Engineer: The target is an extensin family protein from Klebsiella, possibly just one domain of it: MADSGGECPLQNVVRVRDFGAVKLSSSFLASCPLALSSALYLQQQAKPLTRRMLGQELRQVDHFGSYACRNIYHRQNARRSEHATAEALDISGFRLADGRRISVLKGWPDAQYHPWLQALLTGGCGYYGNALGPDYNAAHANHFHLGMRGQGFCF

The starting design is an 89-residue minibinder: SEERKRRRIARMYRANGELRRFSAAYHRWVKRRRAGLTDAELAEAEVLENGMYELADEMIIARTDAELDDLIEEAREAVADARDFVRRN

The predicted pose of the binder on its target:
């Protein structure tokens, strides 16, 4: 695997284009552990929860990506983001087989979708090192952060 | 050791929670005060707010007691800076 170079070199990454029947709003770079955890999470949690709670197949995950170096990474130590190493995925929304699109921003305060989105976030706790959503702080109002680091922190 | 790790995680939960509660209150205060702040004051308020969010995120992935100790001290300084901003405005 080629190093991405610059201030945020990447090792052992793959480009993920879909998770089988679950499409992505765009491809993204992922470390191998992130790609595996996300595949398992979608198959074992997100798809079954969507069928059980909404009666729908999950068709697509919308996301803000995994890898981001240019605007976040600083050369000083101790501040390295999970996104600088492709170890986190920021999910912004979901598309259902019936054509509905539910964003985290609009869906989280919505009484109809909140329980399903909460279950999706909570379901990530066993697959990631941290899973952060809108109740964590205002910076997460529009997405779930699913990161590989940490000891299973969920909020 | 496992006991040391458990104590670090407990300290992290407490510190993270305190910082998140303060930053949430600070966020609401800035929102209410927005019309009364200059563009420069709004920019300062946003830097302080985002700094607190970043520190909270770093706490949850800290690997050692030393890393967590540093983050807790930085968080106290960030909270103090935000309180001073509120007092001035």
């Amino acid at each position: 695997m080629a190093d991405s170079g610059g201030e945020c070199p990447l090792q052992n990454v793959v480009r993920v284009r879909d998770f089988g029947a679950v499409k992505l709003s765009s491809s993204f770079l992922a470390s191998c552990p992130l790609a595996l955890s996300s595949a398992l999470y979608l198959q074992q949690q997100a798809k079954p929860l969507t069928r059980r709670m909404l009666g729908q197949e999950l068709r697509q995950v919308d996301h803000f990506g995994s890898y981001a170096c240019r605007n976040i990474y600083h050369r000083q130590n101790a501040r390295r983001s999970e996104h600088a190493t492709a170890e986190a995925l920021d999910i912004s929304g979901f598309r259902l087989a019936d054509g509905r699109r539910i964003s985290v921003l609009k869906g989280w305060p919505d009484a109809q979708y909140h329980p399903w989105l909460q279950a999706l976030l909570t379901g990530g706790c066993g697959y990631y090192g941290n899973a952060l959503g809108p109740d964590y702080n205002a910076a997460h109002a529009n997405h779930f952060h699913l990161g590989m680091r940490g000891q299973g922190f969920c909020f | 050791s496992e006991e040391r790790k458990r104590r670090r995680i407990a300290r992290m939960y407490r510190a993270n929670g305190e910082l998140r509660r303060f930053s949430a209150a600070y966020h609401r205060w800035v929102k209410r005060r927005r019309a009364g702040l200059t563009d420069a004051e709004l920019a300062e308020a946003e830097v302080l707010e985002n700094g607190m969010y970043e520190l909270a995120d770093e706490m949850i992935i800290a690997r050692t007691d030393a890393e967590l100790d540093d983050l807790i001290e930085e968080a106290r300084e960030a909270v103090a800076d935000a309180r001073d901003f509120v007092r001035r405005n």

How does it sit?

Analyst: Every structure and binding change here is computed by a model, not measured. On the binder's first helix, Ile9, Met12, Tyr13, Asn16, Arg20 and His27 line up along target Gln151, Phe153, Phe155, Tyr136 and Ala138. Its second helix, from Tyr53 to Ile61, covers the target loop around Tyr136 and the neighboring strands, and reaches target Arg79.

Engineer: The first mutant has alanine in place of Asn50, a second-helix residue with no steady target contact. Does that leave binding intact?

Analyst: Yes, predicted binding is essentially untouched. Ala50 makes no steady contact either, though binder Leu71 now rests against target Arg79. The start remains the working design.

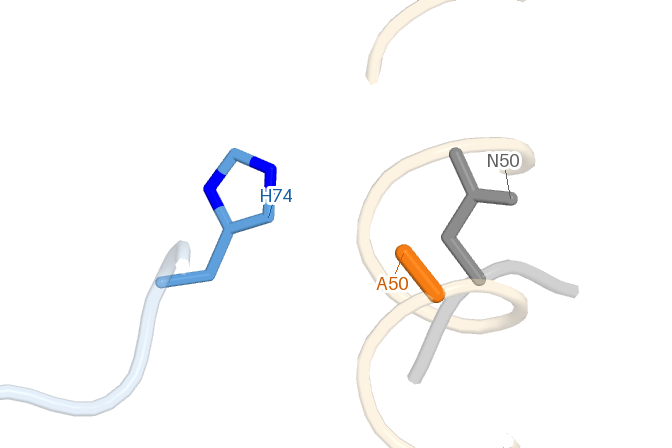
Alanine in place of Asn50 near target His74, with the old side chain gray, the new one orange and target residues blue. Dashes in these pictures mark polar contacts in a single prediction; some don't hold up in repeat predictions, and the text doesn't count them.

Engineer: Next is arginine in place of Asp57, which hydrogen-bonds to target Tyr136. Would this mutant bind weaker or stronger?

Analyst: Weaker, most likely, so it is dropped. The model cannot place it reliably. A long, positive side chain probably cannot stand in for a short hydrogen-bond acceptor here.

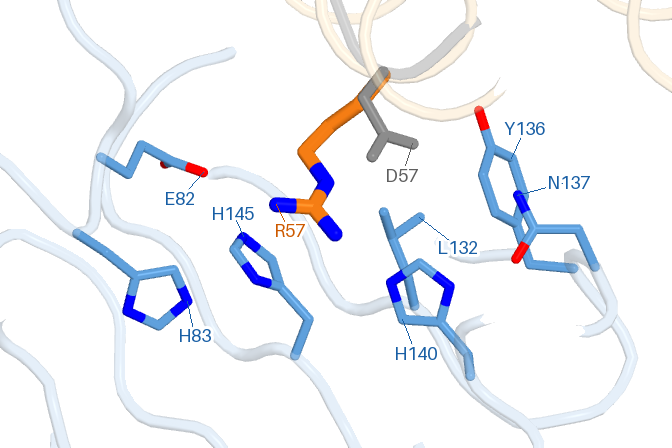
Arginine in place of Asp57, with target Tyr136, Asn137 and His140.

Engineer: Binder Tyr53 lies against target Asn137 and Ala139. Is binding impaired by lysine in its place?

Analyst: Yes, severely, the model predicts, and no convincing complex forms. A flexible, charged chain presumably makes a poor replacement for a flat ring against this loop.

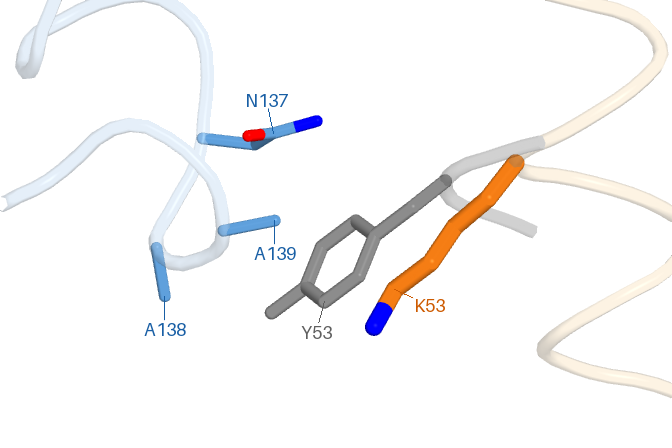
Lysine in place of Tyr53, with target Asn137, Ala138 and Ala139.

Engineer: Does binding survive tryptophan in place of that same Tyr53?

Analyst: No, it is predicted to weaken sharply, again without a dependable pose. Being aromatic is apparently not enough; tyrosine's size or hydroxyl may matter. Tyr53 stays.

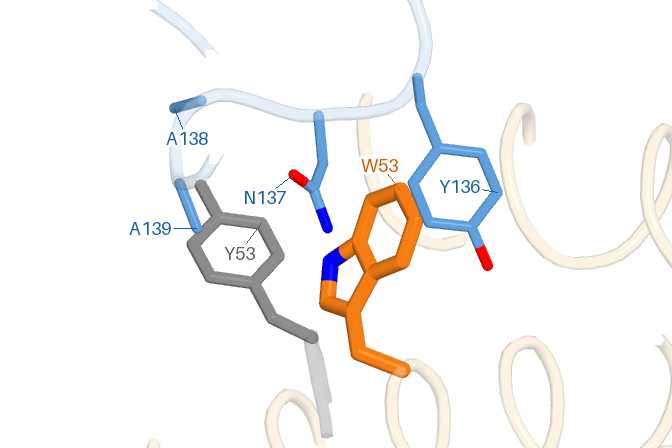
Tryptophan in place of Tyr53, with the target loop from Tyr136 to Ala139.

Engineer: Binder Arg63 sits in a loop with no steady target contact. Claim: with glutamate in its place, binding is about equal. True or false?

Analyst: False; the mutant is predicted to bind better and becomes the working design. Glu63 has no steady contact either, but binder Ile61 now meets target Glu82. Less repulsion from target Arg149 is a possible reason.

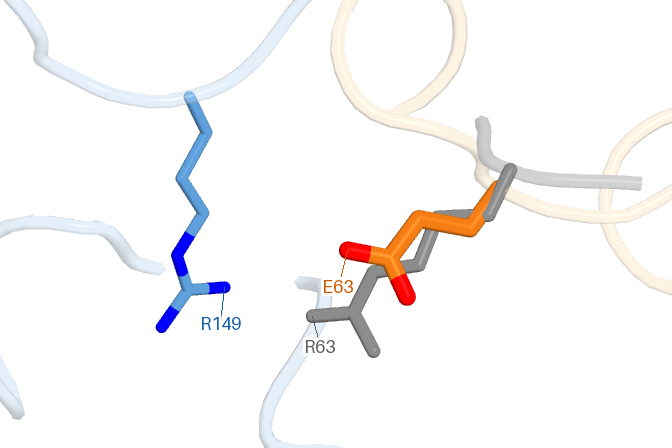
Glutamate in place of Arg63, with target Arg149.

Engineer: Now lysine in place of Arg20, alanine in place of Tyr53 and isoleucine in place of Ala56. Arg20 leans on target Tyr136 and Phe155, Tyr53 on Asn137 and Ala139, and Ala56's backbone hydrogen-bonds to Tyr136. Do these leave binding intact?

Analyst: No, they badly impair predicted binding, and the pose becomes uncertain. Losing Tyr53 is a suspect, given its single substitutions, but the effects cannot be separated.

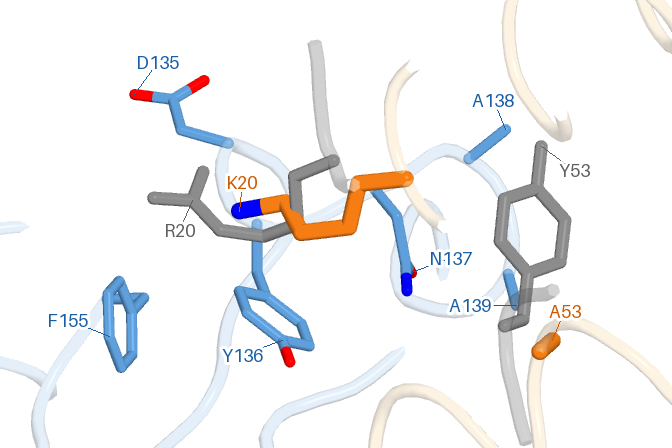
Lysine in place of Arg20 and alanine in place of Tyr53, with target Tyr136, Asn137, Ala139 and Phe155.

Engineer: Take threonine in place of Ile9, lysine in place of Asn16 and glutamine in place of Glu54. Ile9 touches target Gln151, Asn16 touches Phe153 and hydrogen-bonds to Tyr136, and Glu54 forms a salt bridge with Arg75. Weaker or stronger?

Analyst: Much weaker, most likely, with no reliable placement. Lost packing, a disturbed hydrogen bond or the missing charge could each contribute. None is kept.

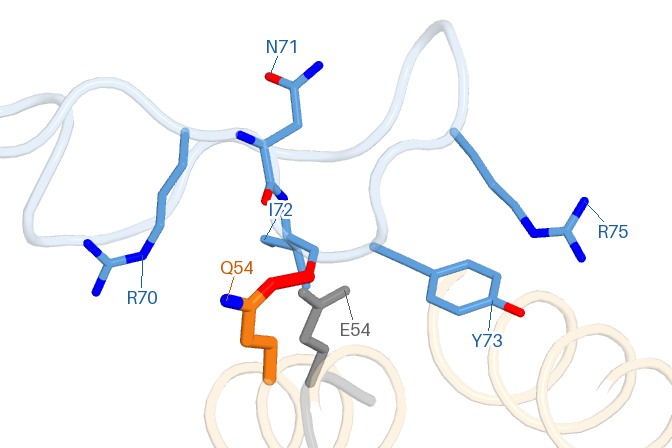
Glutamine in place of Glu54, with target Tyr73 and Arg75.

Engineer: Is binding impaired by arginine in place of Tyr13, which rests on target Phe153?

Analyst: No, it is preserved in the prediction. Arg13 covers the same ring, as arginine's long chain and flat tip often can. With no gain, Tyr13 stays.

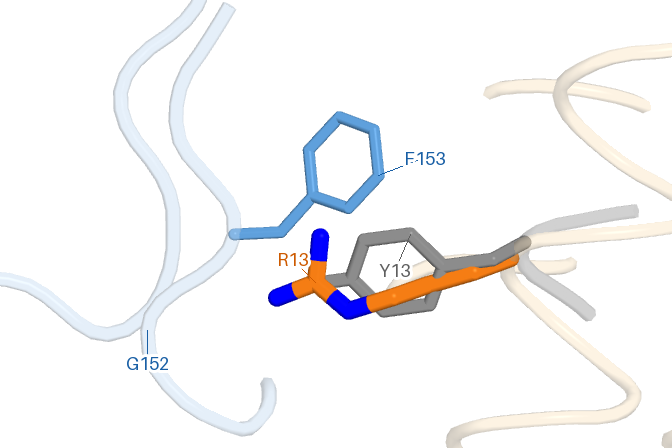
Arginine in place of Tyr13, with target Gly152 and Phe153.

Engineer: Does binding survive arginine in place of His27, which touches target Ala138?

Analyst: Yes, it is expected to stay intact. Arg27 keeps that contact, suggesting a tolerant edge position. The working design is unchanged.

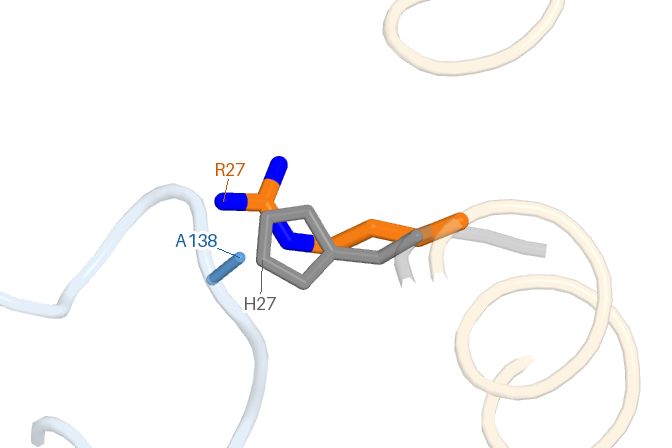
Arginine in place of His27, with target Ala138.

Engineer: Leu71, on the binder's third helix, only grazes target Arg79. Claim: aspartate in its place binds about equally. True or false?

Analyst: True, by the prediction, so Leu71 stays. Asp71 and binder Glu58 both gain salt bridges to Arg79, while binder Lys5 loses a hydrogen bond to target Gln151. The changes may offset each other.

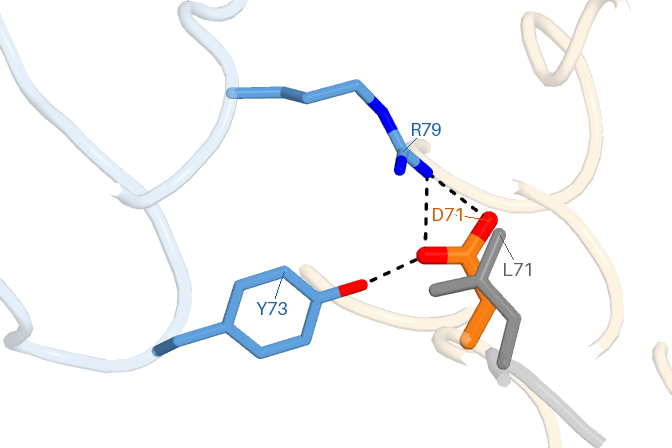
Aspartate in place of Leu71, with target Tyr73 and Arg79.

Engineer: Consider alanine in place of Glu54, leucine in place of Asp57 and methionine in place of Glu58. In the working design, those acids pair with target Arg75, Tyr136 and Arg80, respectively. Does this leave binding intact?

Analyst: No, computed binding falls steeply and no pose is convincing. This arginine-rich surface probably needs acidic partners, though no single substitution can be blamed.

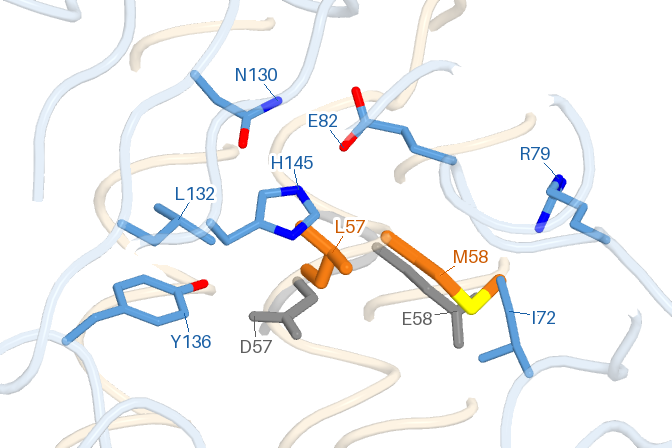
Leucine in place of Asp57 and methionine in place of Glu58, with target Arg79, Glu82 and Tyr136.

Engineer: Next come arginine in place of His27, lysine in place of Ile60 and phenylalanine in place of Glu74. His27 touches target Ala138, Ile60 nestles against Asn130, Leu132 and Phe153, and Glu74 brushes Arg80. Weaker or stronger?

Analyst: Far weaker, most likely, and the model finds no settled arrangement. Arg27 is tolerated alone, so suspicion falls on the others, especially a charge in Ile60's largely hydrophobic site.

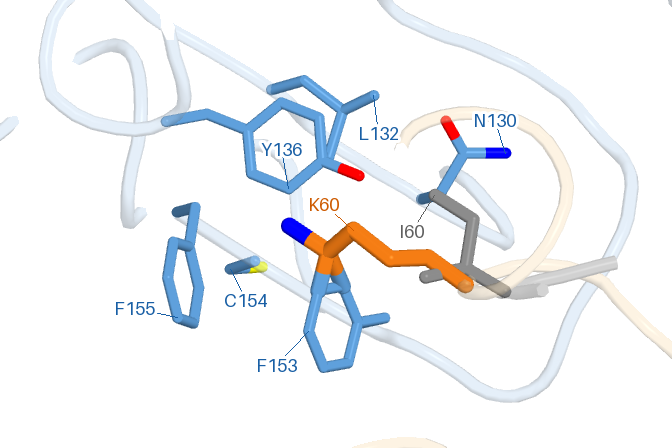
Lysine in place of Ile60, with target Asn130, Leu132 and Phe153.

Engineer: What about phenylalanine in place of Tyr13, glutamate in place of Tyr53 and proline in place of Ile60? These positions contact target Phe153, the Asn137 loop and the Leu132 patch, respectively. Is binding impaired?

Analyst: Yes, heavily, in the model, leaving no trustworthy pose. Proline may distort the helix, and Tyr53's ring is gone, but neither effect is isolated.

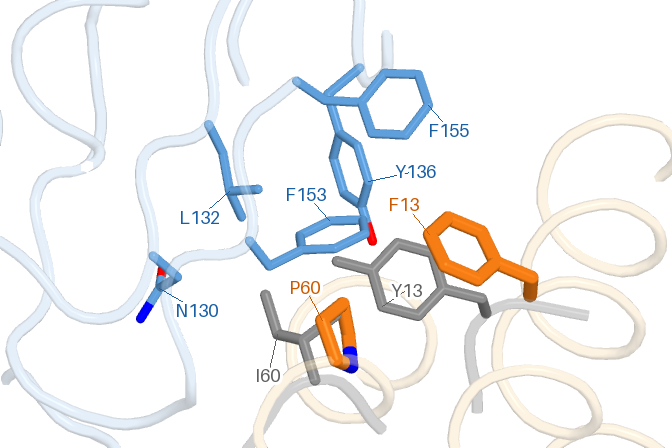
Proline in place of Ile60 and phenylalanine in place of Tyr13, with target Leu132, Tyr136 and Phe153.

Engineer: Does binding survive lysine in place of Glu67, a third-helix residue just within reach of target Arg79?

Analyst: No, it is predicted to weaken, so Glu67 stays. Lys67 has no steady contact, and binder Ile61 loses touch with target Glu82. Repulsion from Arg79 is plausible.

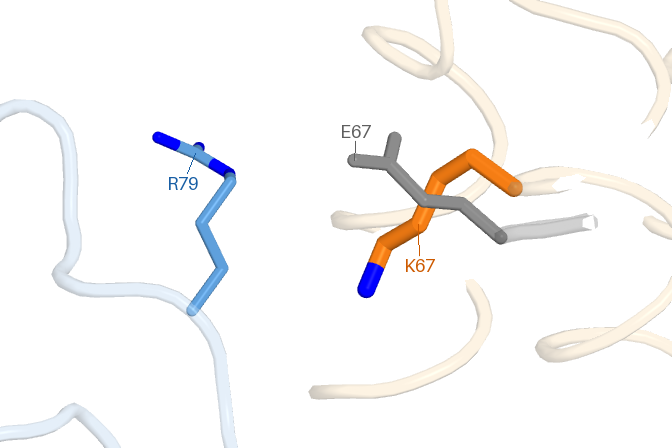
Lysine in place of Glu67, with target Arg79.

Engineer: Now arginine in place of His27, leucine in place of Ala56 and histidine in place of Asn89. His27 touches target Ala138, Ala56's backbone bonds to Tyr136, and terminal Asn89 has no steady contact. Claim: binding is about equal. True or false?

Analyst: False; predicted binding is better, and all three enter the working design. Leu56 keeps the backbone bond and adds packing against Tyr136, while Arg27 stays on Ala138. Binder Tyr53 also reaches Ala138, and Glu58 pairs with target Arg79. Since Arg27 alone is neutral and His89 stays off the target, Leu56 is the likeliest contributor, though that is unproven.

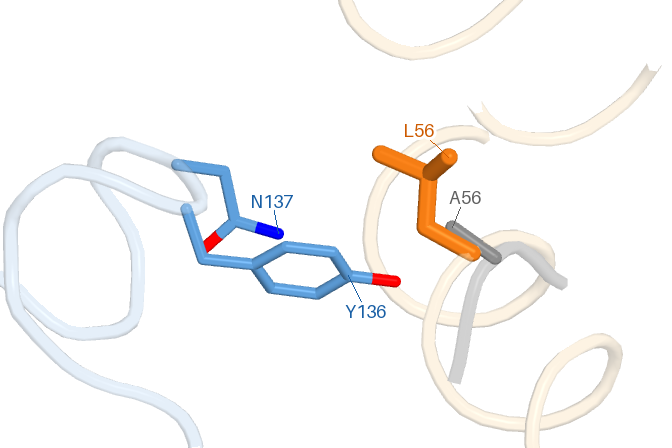
Leucine in place of Ala56, with target Tyr136 and Asn137.

Engineer: Binder Glu49, on the second helix, skims target Ala138. Does tyrosine in its place leave binding intact?

Analyst: No, it greatly impairs modelled binding, and the placement is uncertain. So slight a contact does not explain this; crowding or the lost charge might.

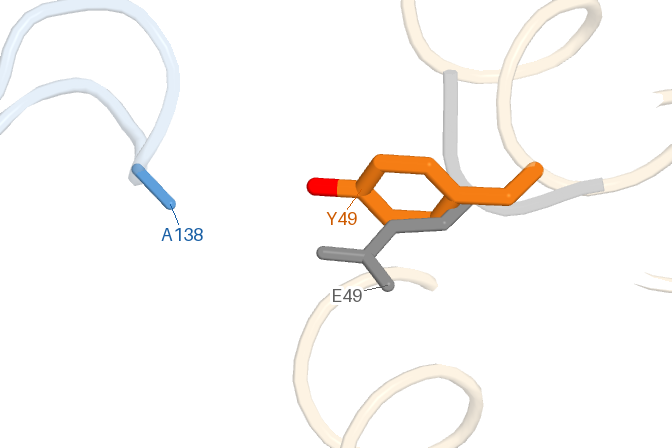
Tyrosine in place of Glu49, with target Ala138.

Engineer: Take phenylalanine in place of Arg20, isoleucine in place of Glu58 and serine in place of Ile61. Arg20 lies on target Tyr136 and Phe155, Glu58 pairs with Arg79, and Ile61 meets Arg149. Weaker or stronger?

Analyst: Much weaker, most likely, so it is set aside. Phe20 and Ser61 keep those partners, but Ile58 touches target Ile72 instead of Arg79. Binder Asp57 gains a hydrogen bond to target Asn137, and Asn16 leaves Phe153. The lost salt bridge and smaller residue at 61 may both cost something.

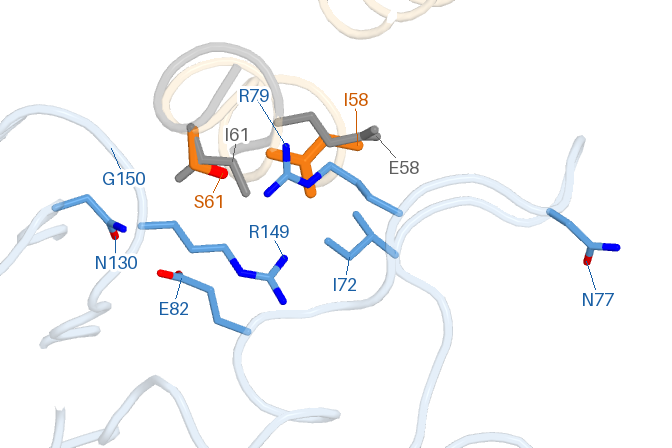
Serine in place of Ile61 and isoleucine in place of Glu58, with target Ile72, Arg79 and Arg149.

Engineer: Binder Leu56 presses against target Tyr136 and bonds to it through its backbone. Is binding impaired by glutamine in its place?

Analyst: Not at all; predicted binding is enhanced, and Gln56 is kept. It retains both interactions and hydrogen-bonds to target Asn137, as binder Asp57 now does too. Binder Ile9 and Tyr13 gain contacts with target Phe153 and Phe155, respectively, while Lys5 leaves Gln151 and Asn16 leaves Phe153. Glutamine probably suits a spot offering both a ring to cover and a polar partner.

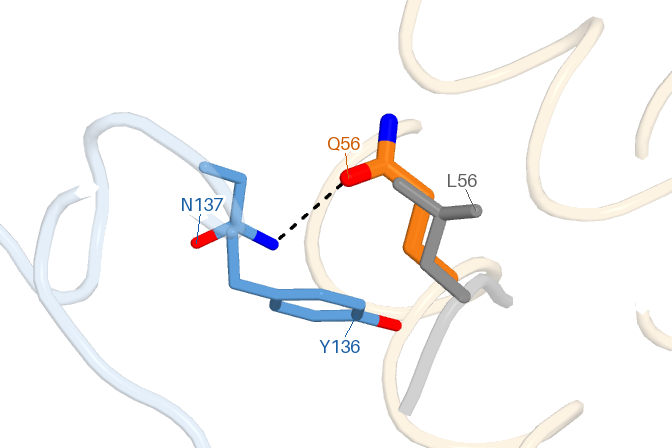
Glutamine in place of Leu56, with target Tyr136 and Asn137.

Engineer: Which design is best overall?

Analyst: That last mutant, carrying Arg27, Gln56, Glu63 and His89. It is predicted to bind far better than the start, with a confidently modelled interface: SEERKRRRIARMYRANGELRRFSAAYRRWVKRRRAGLTDAELAEAEVLENGMYELQDEMIIAETDAELDDLIEEAREAVADARDFVRRH

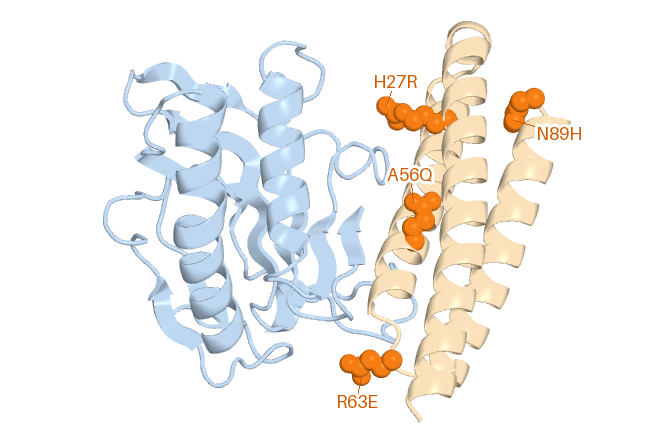
The final complex, with the target pale blue, the binder pale orange and side chains that differ from the start as orange spheres.

Engineer: So what does this target want from a binder?

Analyst: The predictions favor covering target Phe153, Phe155 and Tyr136 with nonpolar or long side chains, here binder Ile9, Met12, Tyr13, Arg20 and Ile60, with Ile61 against target Arg149. Along the target's Tyr136 loop, they favor tyrosine at binder position 53, glutamine at 56 and small hydrogen-bonding residues, Asn16 and Asp57. Acids such as binder Glu58, Glu63 and Glu67 appear to suit the target's arginines, although an extra salt bridge need not help. Binder positions 13, 27, 50 and 71 tolerate the single substitutions tried.

The predictions argue against replacing Tyr53, putting tyrosine at 49, or putting positive charge at 57, 63 or 67. Less certainly, since the evidence comes from combined substitutions, they discourage lysine or proline at 60 and stripping the acids from the second helix.